The target is the polymerase beta nucleotidyltransferase domain-containing protein from Bacillota.

Target sequence: MNQFGISEELLNSIICILKKNKFVNLAYIFGSRARGDFRANSDIDICIFGELSHIELNLITDKFLELNTPLDFDVVNFEKIKKEEFKKSILRDGVKIYERKNI

Starting minibinder sequence: PSPRERREGEREAAELLARLRASLSEGSLRLIRETAQAAARRGIPPKRAAKLYELVVAVIKRAHPGISDDVEDFIFNEFWSLYYEAERRLAQ

The two are predicted to dock like this:
């Protein structure tokens, strides 16, 4: 189990899905699993940075939901968040799990 | 931490788990085990088996009103540990 309270296999599977999508530039785990105050059944909250349409975000979420886990996912696009307080909390508490290397 | 500190921490965790398990009846513990293993043997995927998990929790809460968050987390971890162990054996 890692700092997020999920298996390394699950975390690696999440990263693999993110890596395969060329529109994803950066991703954080946020929320209780990033803060460390999660319950066993807490959702996995993922914030994606990139130029993704609503449809593209839903397709990524569907791939996460097909992973071999009982846990649910909450996936948001940082650039589409309207509430500044929510954006600030992600930047404050979030933990980077993926970043695209372009060079 | 030192090897001695690691062993002390593991002993303390084992004692906590034993207390959480002891807070549940043998019937509740059997319900967790048998439901998790049966779901895995029947090939029910995790997202569908989660509904069976929710039913198990509801039955246990009726039998043990006011269980703590720690006991609920124990039930979650025990159910899914048994589920994936059974799933792994079938994949052999």
């Amino acid at each position: 189990m890692n700092q997020f309270g999920i298996s390394e296999e699950l975390l690696n599977s999440i990263i693999c899905i993110l890596k395969k999508n060329k529109f994803v530039n950066l991703a954080y785990i946020f929320g209780s699993r990033a803060r460390g105050d999660f319950r066993a059944n807490s959702d996995i909250d993922i914030c994606i940075f990139g130029e993704l349409s609503h449809i593209e975000l839903n397709l990524i979420t569907d791939k996460f939901l097909e992973l071999n886990t009982p846990l649910d996912f909450d996936v948001v696009n940082f650039e589409k968040i309207k509430k500044e307080e929510f954006k600030k909390s992600i930047l404050r508490d979030g933990v980077k799990i993926y970043e695209r290397k372009n060079i | 931490p030192s090897p001695r500190e690691r062993r002390e921490g593991e002993r303390e965790a084992a004692e906590l788990l034993a207390r959480l398990r002891a807070s549940l009846s043998e019937g509740s513990l059997r319900l967790i085990r048998e439901t998790a293993q049966a779901a895995a043997r029947r090939g029910i995927p995790p997202k569908r088996a989660a509904k069976l998990y929710e039913l198990v929790v509801a039955v246990i809460k009726r039998a043990h009103p006011g269980i703590s968050d720690d006991v609920e987390d124990f039930i979650f971890n025990e159910f899914w540990s048994l589920y994936y162990e059974a799933e792994r054996r079938l994949a052999q």

All structures and binding outcomes described here are computed predictions, and none comes from an assay.

## Round 1

The binder substitutions Phe76Leu, Asn77Leu, Tyr84Glu and Glu87Val together underperform badly in silico against the starting design, which remains the reference.

In the reference, binder Phe76 rests against target Ala40, Asn41 and Leu71, while Asn77 grazes Ala40. Binder Tyr84 lies against target Asn68 and Pro70 and hydrogen-bonds to the Asn68 backbone, and Glu87 also hydrogen-bonds to Asn68. The variant cannot be placed confidently on the target, perhaps because it loses both aromatic rings.

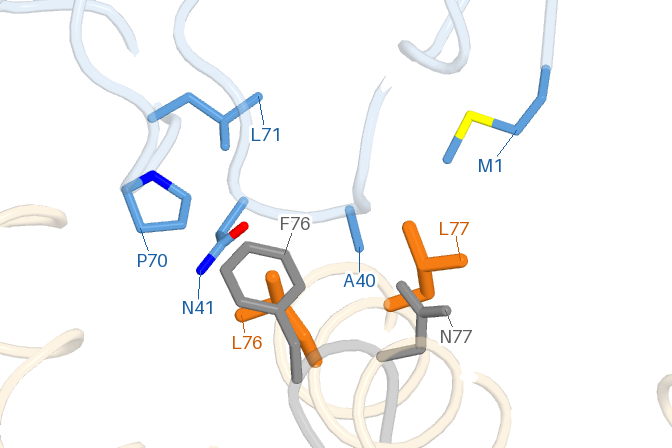
Phe76Leu and Asn77Leu, with old side chains in gray and new ones in orange, near target Ala40, Asn41, Pro70 and Leu71 in blue. In every panel, a dashed line is a polar contact in that particular model; only those that persist from model to model count as bonds in the text.

## Round 2

With Pro46Leu, Asp73Glu, Phe76Val and Glu87Asp, the binder comes out far behind in the prediction.

Binder Pro46, in helix 3, normally nestles against target Asn68, Thr69 and Pro70. Binder Asp73, in helix 4, forms a salt bridge with target Arg39 and a hydrogen bond to the Ala40 backbone. Exchanging aspartate and glutamate preserves charge but alters reach, which may matter for hydrogen bonds. No reliable pose emerges to test this idea.

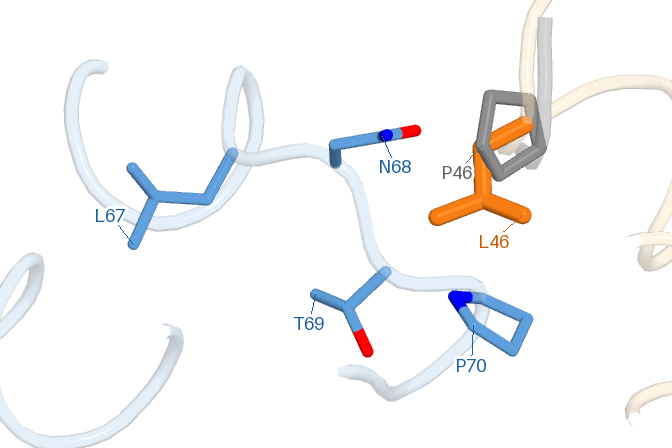
Pro46Leu overlaid on the reference pose, beside target Asn68, Thr69 and Pro70.

## Round 3

Asp73Ser and Glu87Pro make the design much less likely to bind, by the model.

Serine lacks the charge that pairs binder Asp73 with target Arg39. Proline removes the group that hydrogen-bonds to target Asn68 and may also distort helix 4. Either could explain why the variant has no well-defined placement.

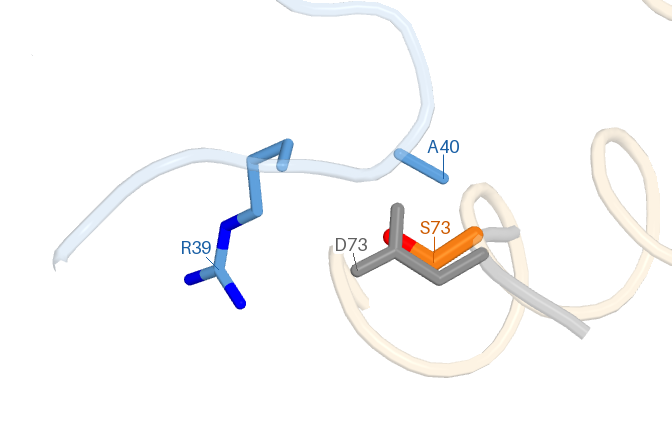
Asp73Ser beside target Arg39 and Ala40.

## Round 4

The pair Asp73Arg and Phe76Leu falls far behind the reference in the prediction.

Arginine brings a positive charge to a position that faces target Arg39, so attraction probably becomes repulsion. Leucine stays hydrophobic but lacks the broad, flat face that binder Phe76 offers the target's loops. The model settles on no convincing complex.

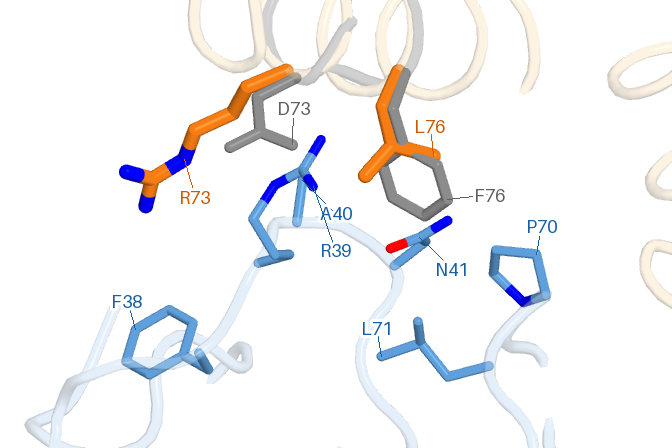
Asp73Arg and Phe76Leu overlaid on the reference pose, with target Arg39, Ala40, Asn41 and Leu71.

## Round 5

A variant carrying Lys47Trp, Phe76Val, Asn77Leu and Tyr84His underperforms by a wide margin in silico.

Binder Lys47, in helix 3, hydrogen-bonds to the backbone of target Leu65, Thr69 and Leu71. A lysine ammonium group can serve several carbonyl oxygens at once, which a rigid indole cannot. That loss is a plausible cause, but the packing at binder positions 76 and 84 is altered too, and the new geometry is uncertain.

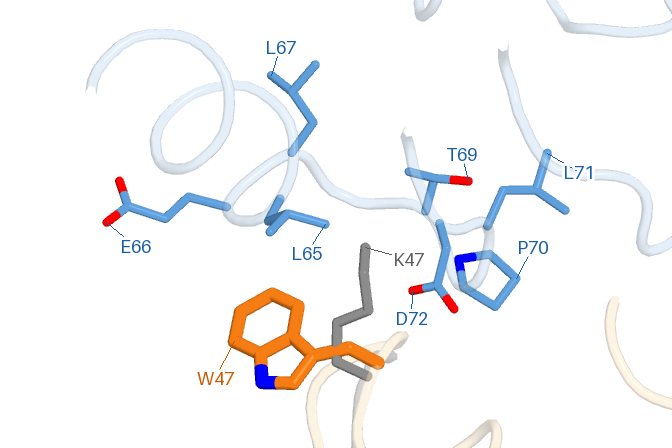
Lys47Trp overlaid on the reference pose, among target Leu65, Thr69, Pro70 and Leu71.

## Round 6

After Asp69Lys and Asp73Leu, the model rates binding as far less likely.

Both binder aspartates, a helical turn apart, form salt bridges with target Arg39. One charge is now reversed and the other removed, presumably leaving the arginine a much less hospitable surface. No dependable pose is found.

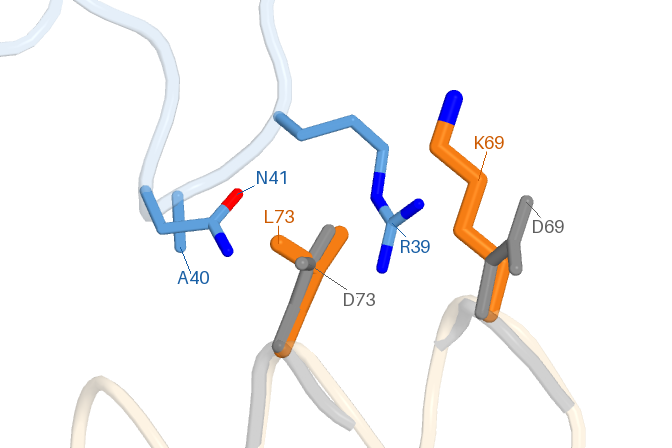
Asp73Leu and Asp69Lys overlaid on the reference pose, near target Arg39, Ala40 and Asn41.

## Round 7

Combining Ala14Ile, Asp73Gly, Phe76Arg and Tyr84Leu leaves the design far behind in the prediction.

Binder Ala14, in helix 1, has no persistent contact with the target. The other substitutions remove the acid facing target Arg39, put a charge where a ring meets Leu71, and take away the ring against Pro70. These seem the likelier reasons that the variant fails to dock consistently.

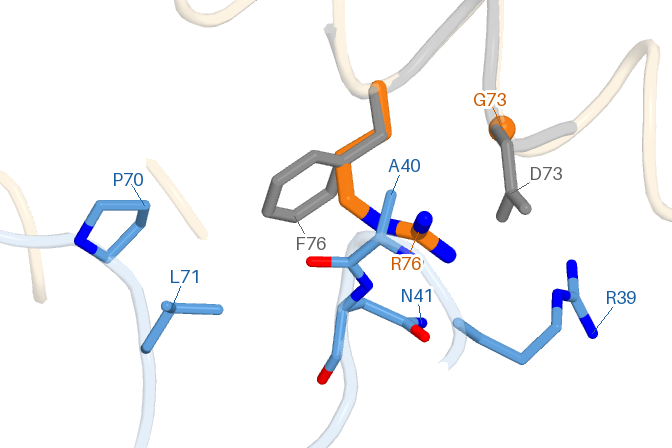
Phe76Arg and Asp73Gly overlaid on the reference pose, with target Arg39, Ala40, Asn41 and Leu71.

## Round 8

Asp69Leu, Asp73Leu, Phe76Asp and Tyr84Phe, taken together, underperform severely in silico.

The leucines cannot form salt bridges with target Arg39, and an aspartate is costly to bury where binder Phe76 sits. Tyr84Phe removes only a hydroxyl, but with no trustworthy pose and such drastic companions, its own effect cannot be read.

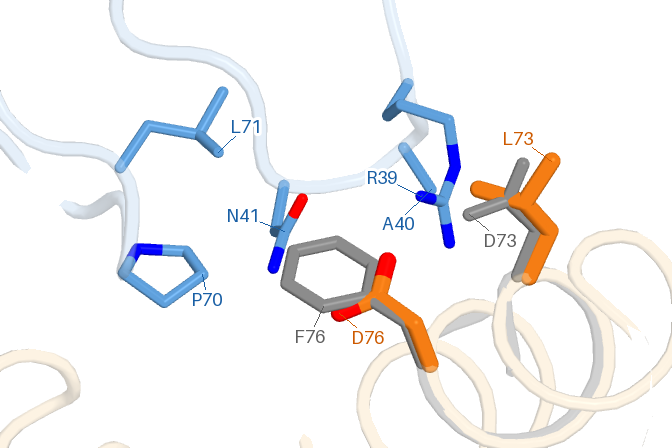
Asp73Leu and Phe76Asp overlaid on the reference pose, beside target Arg39, Ala40, Asn41 and Leu71.

## Round 9

The set Asp69Glu, Asp73Pro, Tyr84Leu and Glu87Leu gives a design much less likely to bind, by the model.

Binder position 69 stays acidic, but proline at 73 gives up the salt bridge to target Arg39 and may bend helix 4. Neither leucine side chain can hydrogen-bond to target Asn68. Both ends of the helix probably suffer, although the bound arrangement is unresolved.

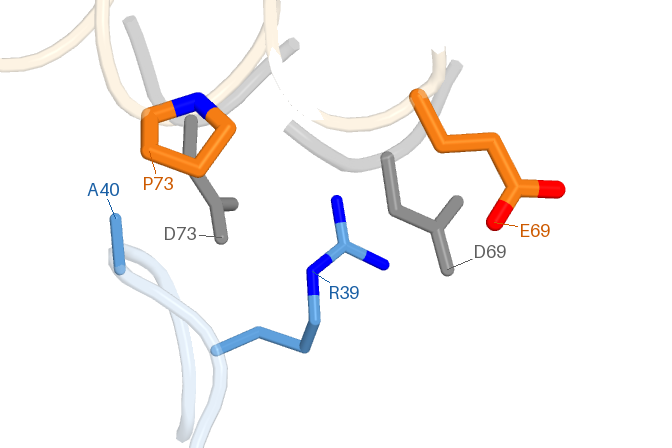
Asp73Pro and Asp69Glu overlaid on the reference pose, next to target Arg39 and Ala40.

## Round 10

With Glu72Leu, Asp73Lys, Asn77Asp and Trp80Tyr, the prediction puts the variant a long way behind.

Binder Glu72 and Asp73 both pair with target Arg39 in the reference, and Trp80 leans on target Pro70. Losing those acids while adding a lysine probably spoils the charge match, and the new aspartate at 77 does not rescue the design. Its contacts cannot be assigned with confidence.

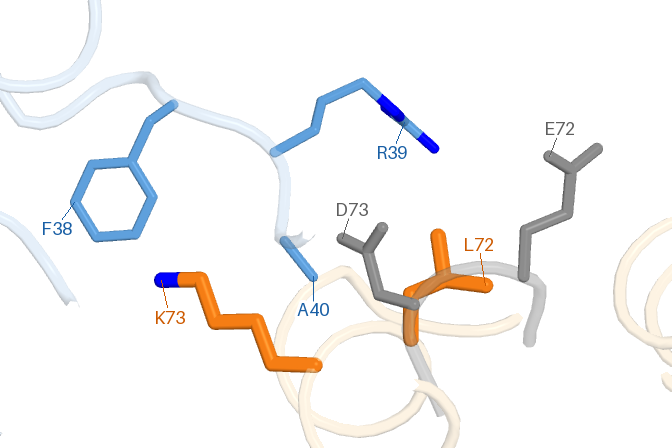
Asp73Lys and Glu72Leu near target Phe38, Arg39 and Ala40.

## Round 11

Phe76Ala with Asn77Asp greatly underperforms the reference in silico.

All the binder acids that pair with target Arg39 remain, yet no clear pose results, so they appear insufficient on their own. Alanine probably leaves a gap against target Ala40, Asn41 and Leu71, while aspartate may sit poorly beside the nonpolar Ala40.

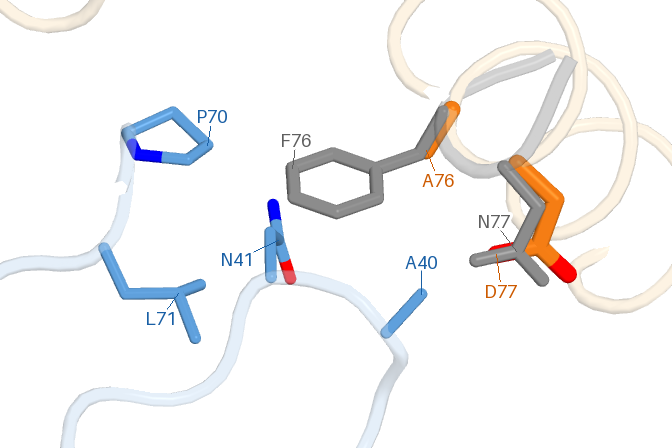
Phe76Ala and Asn77Asp overlaid on the reference pose, with target Ala40, Asn41, Pro70 and Leu71.

## Round 12

Asp69Trp and Asp73Leu sharply lower the modelled likelihood of binding.

As in round 6, both aspartates facing target Arg39 disappear and the placement becomes unreliable. Here no positive charge is added, which suggests that repulsion is not needed to explain the setback. Hydrophobic bulk seems a poor replacement for this pair of acids.

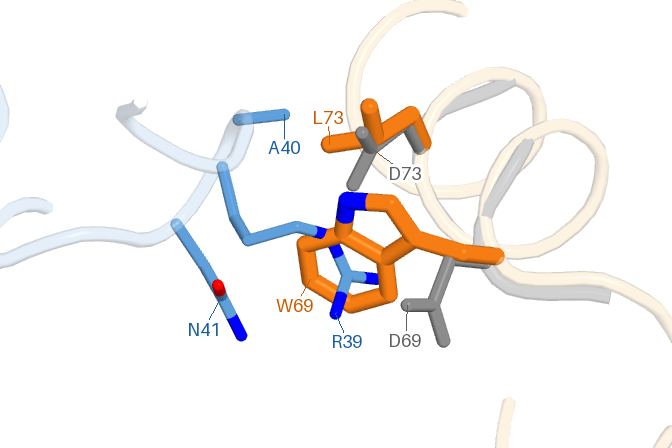
Asp73Leu and Asp69Trp overlaid on the reference pose, near target Arg39, Ala40 and Asn41.

## Round 13

With Trp80Phe and Glu87Gln, the design comes out ahead in the prediction and becomes the new reference.

Binder Phe80 keeps the contact with target Pro70 using a smaller ring, whereas Gln87 only brushes target Asn68, losing the hydrogen bond that glutamate makes. Elsewhere, binder Lys47 gains contact with target Asp72, and binder Phe76 now reaches Pro70. Aromatic faces suit proline rings, and the smaller side chain may let this loop settle more closely, although the two substitutions are not tested separately.

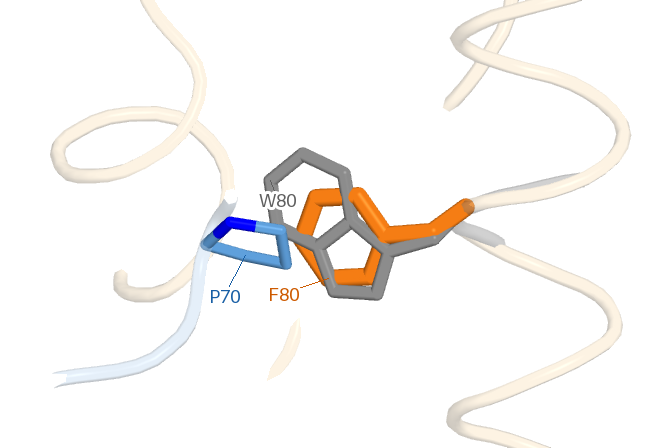
Trp80Phe beside target Pro70.

## Round 14

Applied to the new reference, Lys47Ile, Asp73Glu, Phe76Met and Phe80Ser underperform heavily in silico.

Isoleucine cannot reproduce the hydrogen bonds from binder Lys47 to the target backbone, and two rings that flank target Pro70 are lost. Glutamate at binder position 73 again keeps the charge but shifts it. Any of these changes could contribute to the lack of a credible pose.

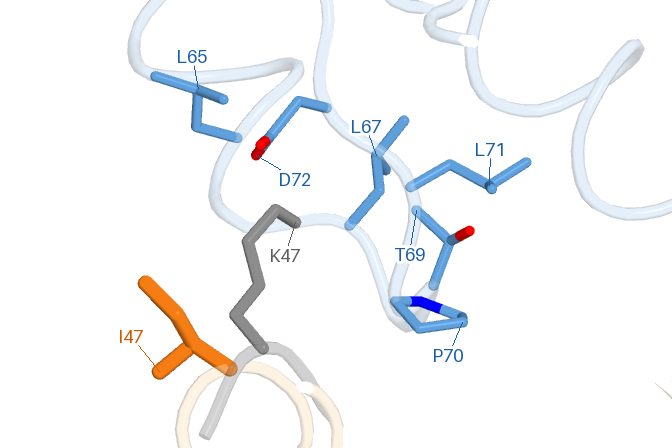
Lys47Ile overlaid on the reference pose, among target Leu65, Thr69, Leu71 and Asp72.

## Round 15

Pro46Gln and Tyr84Glu come out far behind in the prediction, and the reference is unchanged.

Binder Gln46 retains the contacts with target Asn68, Thr69 and Pro70 and adds a hydrogen bond to Asn68. Binder Glu84, however, makes no lasting contact, and Lys47 loses touch with target Asp72. The likeliest reading is that a new hydrogen bond does not compensate for losing the tyrosine that covers Asn68 and Pro70.

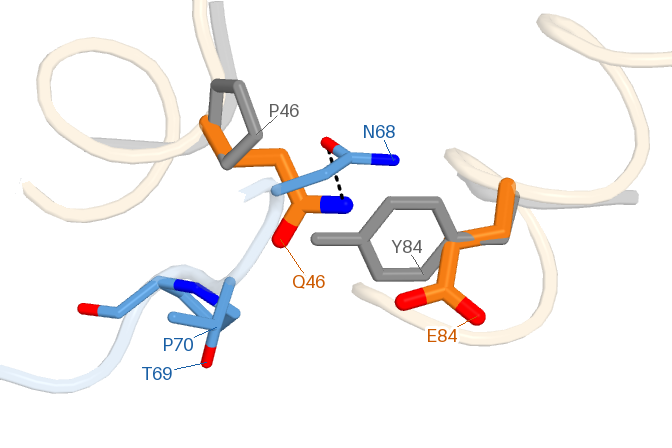
Pro46Gln and Tyr84Glu with target Asn68, Thr69 and Pro70.

## Round 16

The combination Tyr53Leu, Asp69Asn, Asn77Leu and Tyr84Phe outperforms the reference in silico, and all four substitutions are kept.

Binder Phe84 still lies against target Asn68 and Pro70 without the tyrosine's hydrogen bond, suggesting that the ring matters more than the hydroxyl. Binder Leu77 turns a glancing touch on target Ala40 into steady packing, while Leu53, in helix 3, gives up a marginal contact with target Asn41. Binder Gln87 now hydrogen-bonds to Asn68.

At target Arg39, binder Asn69 makes a hydrogen bond in place of a salt bridge, and the bridge from Glu72 disappears, while that from Asp73 persists. Better nonpolar packing may outweigh these losses, but no single substitution can be credited. Leu77 and Phe84 also occur in earlier losing variants, each of which lacks Phe76.

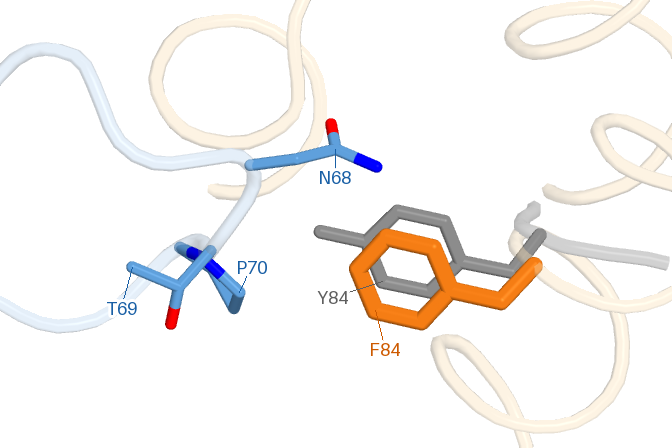
Tyr84Phe beside target Asn68, Thr69 and Pro70.

## The resulting design

The best design is that of round 16, which comes out far ahead of the start in the prediction and has a confidently modelled interface. It carries Tyr53Leu, Asp69Asn, Asn77Leu, Trp80Phe, Tyr84Phe and Glu87Gln.

Final sequence: PSPRERREGEREAAELLARLRASLSEGSLRLIRETAQAAARRGIPPKRAAKLLELVVAVIKRAHPGISNDVEDFIFLEFFSLYFEAQRRLAQ

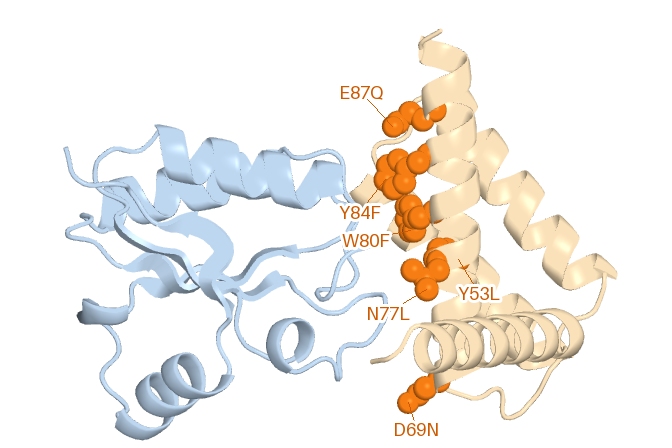
The whole final complex, with the target in pale blue, the binder in pale orange and side chains that differ from the start as orange spheres.

## What the target asks of a binder

The predictions favor a binder whose helices 3 and 4 engage the target loops around Arg39 and Pro70. Phenylalanines at binder positions 76, 80 and 84 gather around target Pro70, with binder Pro46 alongside and a nonpolar Leu77 against target Ala40. Binder Lys47 donates hydrogen bonds to the target backbone, and Asp73 engages both target Arg39 and the Ala40 backbone. Neutral amides suffice at binder positions 69 and 87, facing target Arg39 and Asn68 respectively.

The predictions disfavor designs that replace binder Lys47, Asp73 or Phe76, strip the ring from position 80 or 84, set positive charge opposite target Arg39, or put proline in helix 4. Because every round changes several residues, these preferences are inferred from combinations. They point toward keeping the aromatic cluster and the backbone-binding Lys47 and Asp73, while leaving the outer salt bridges open to change.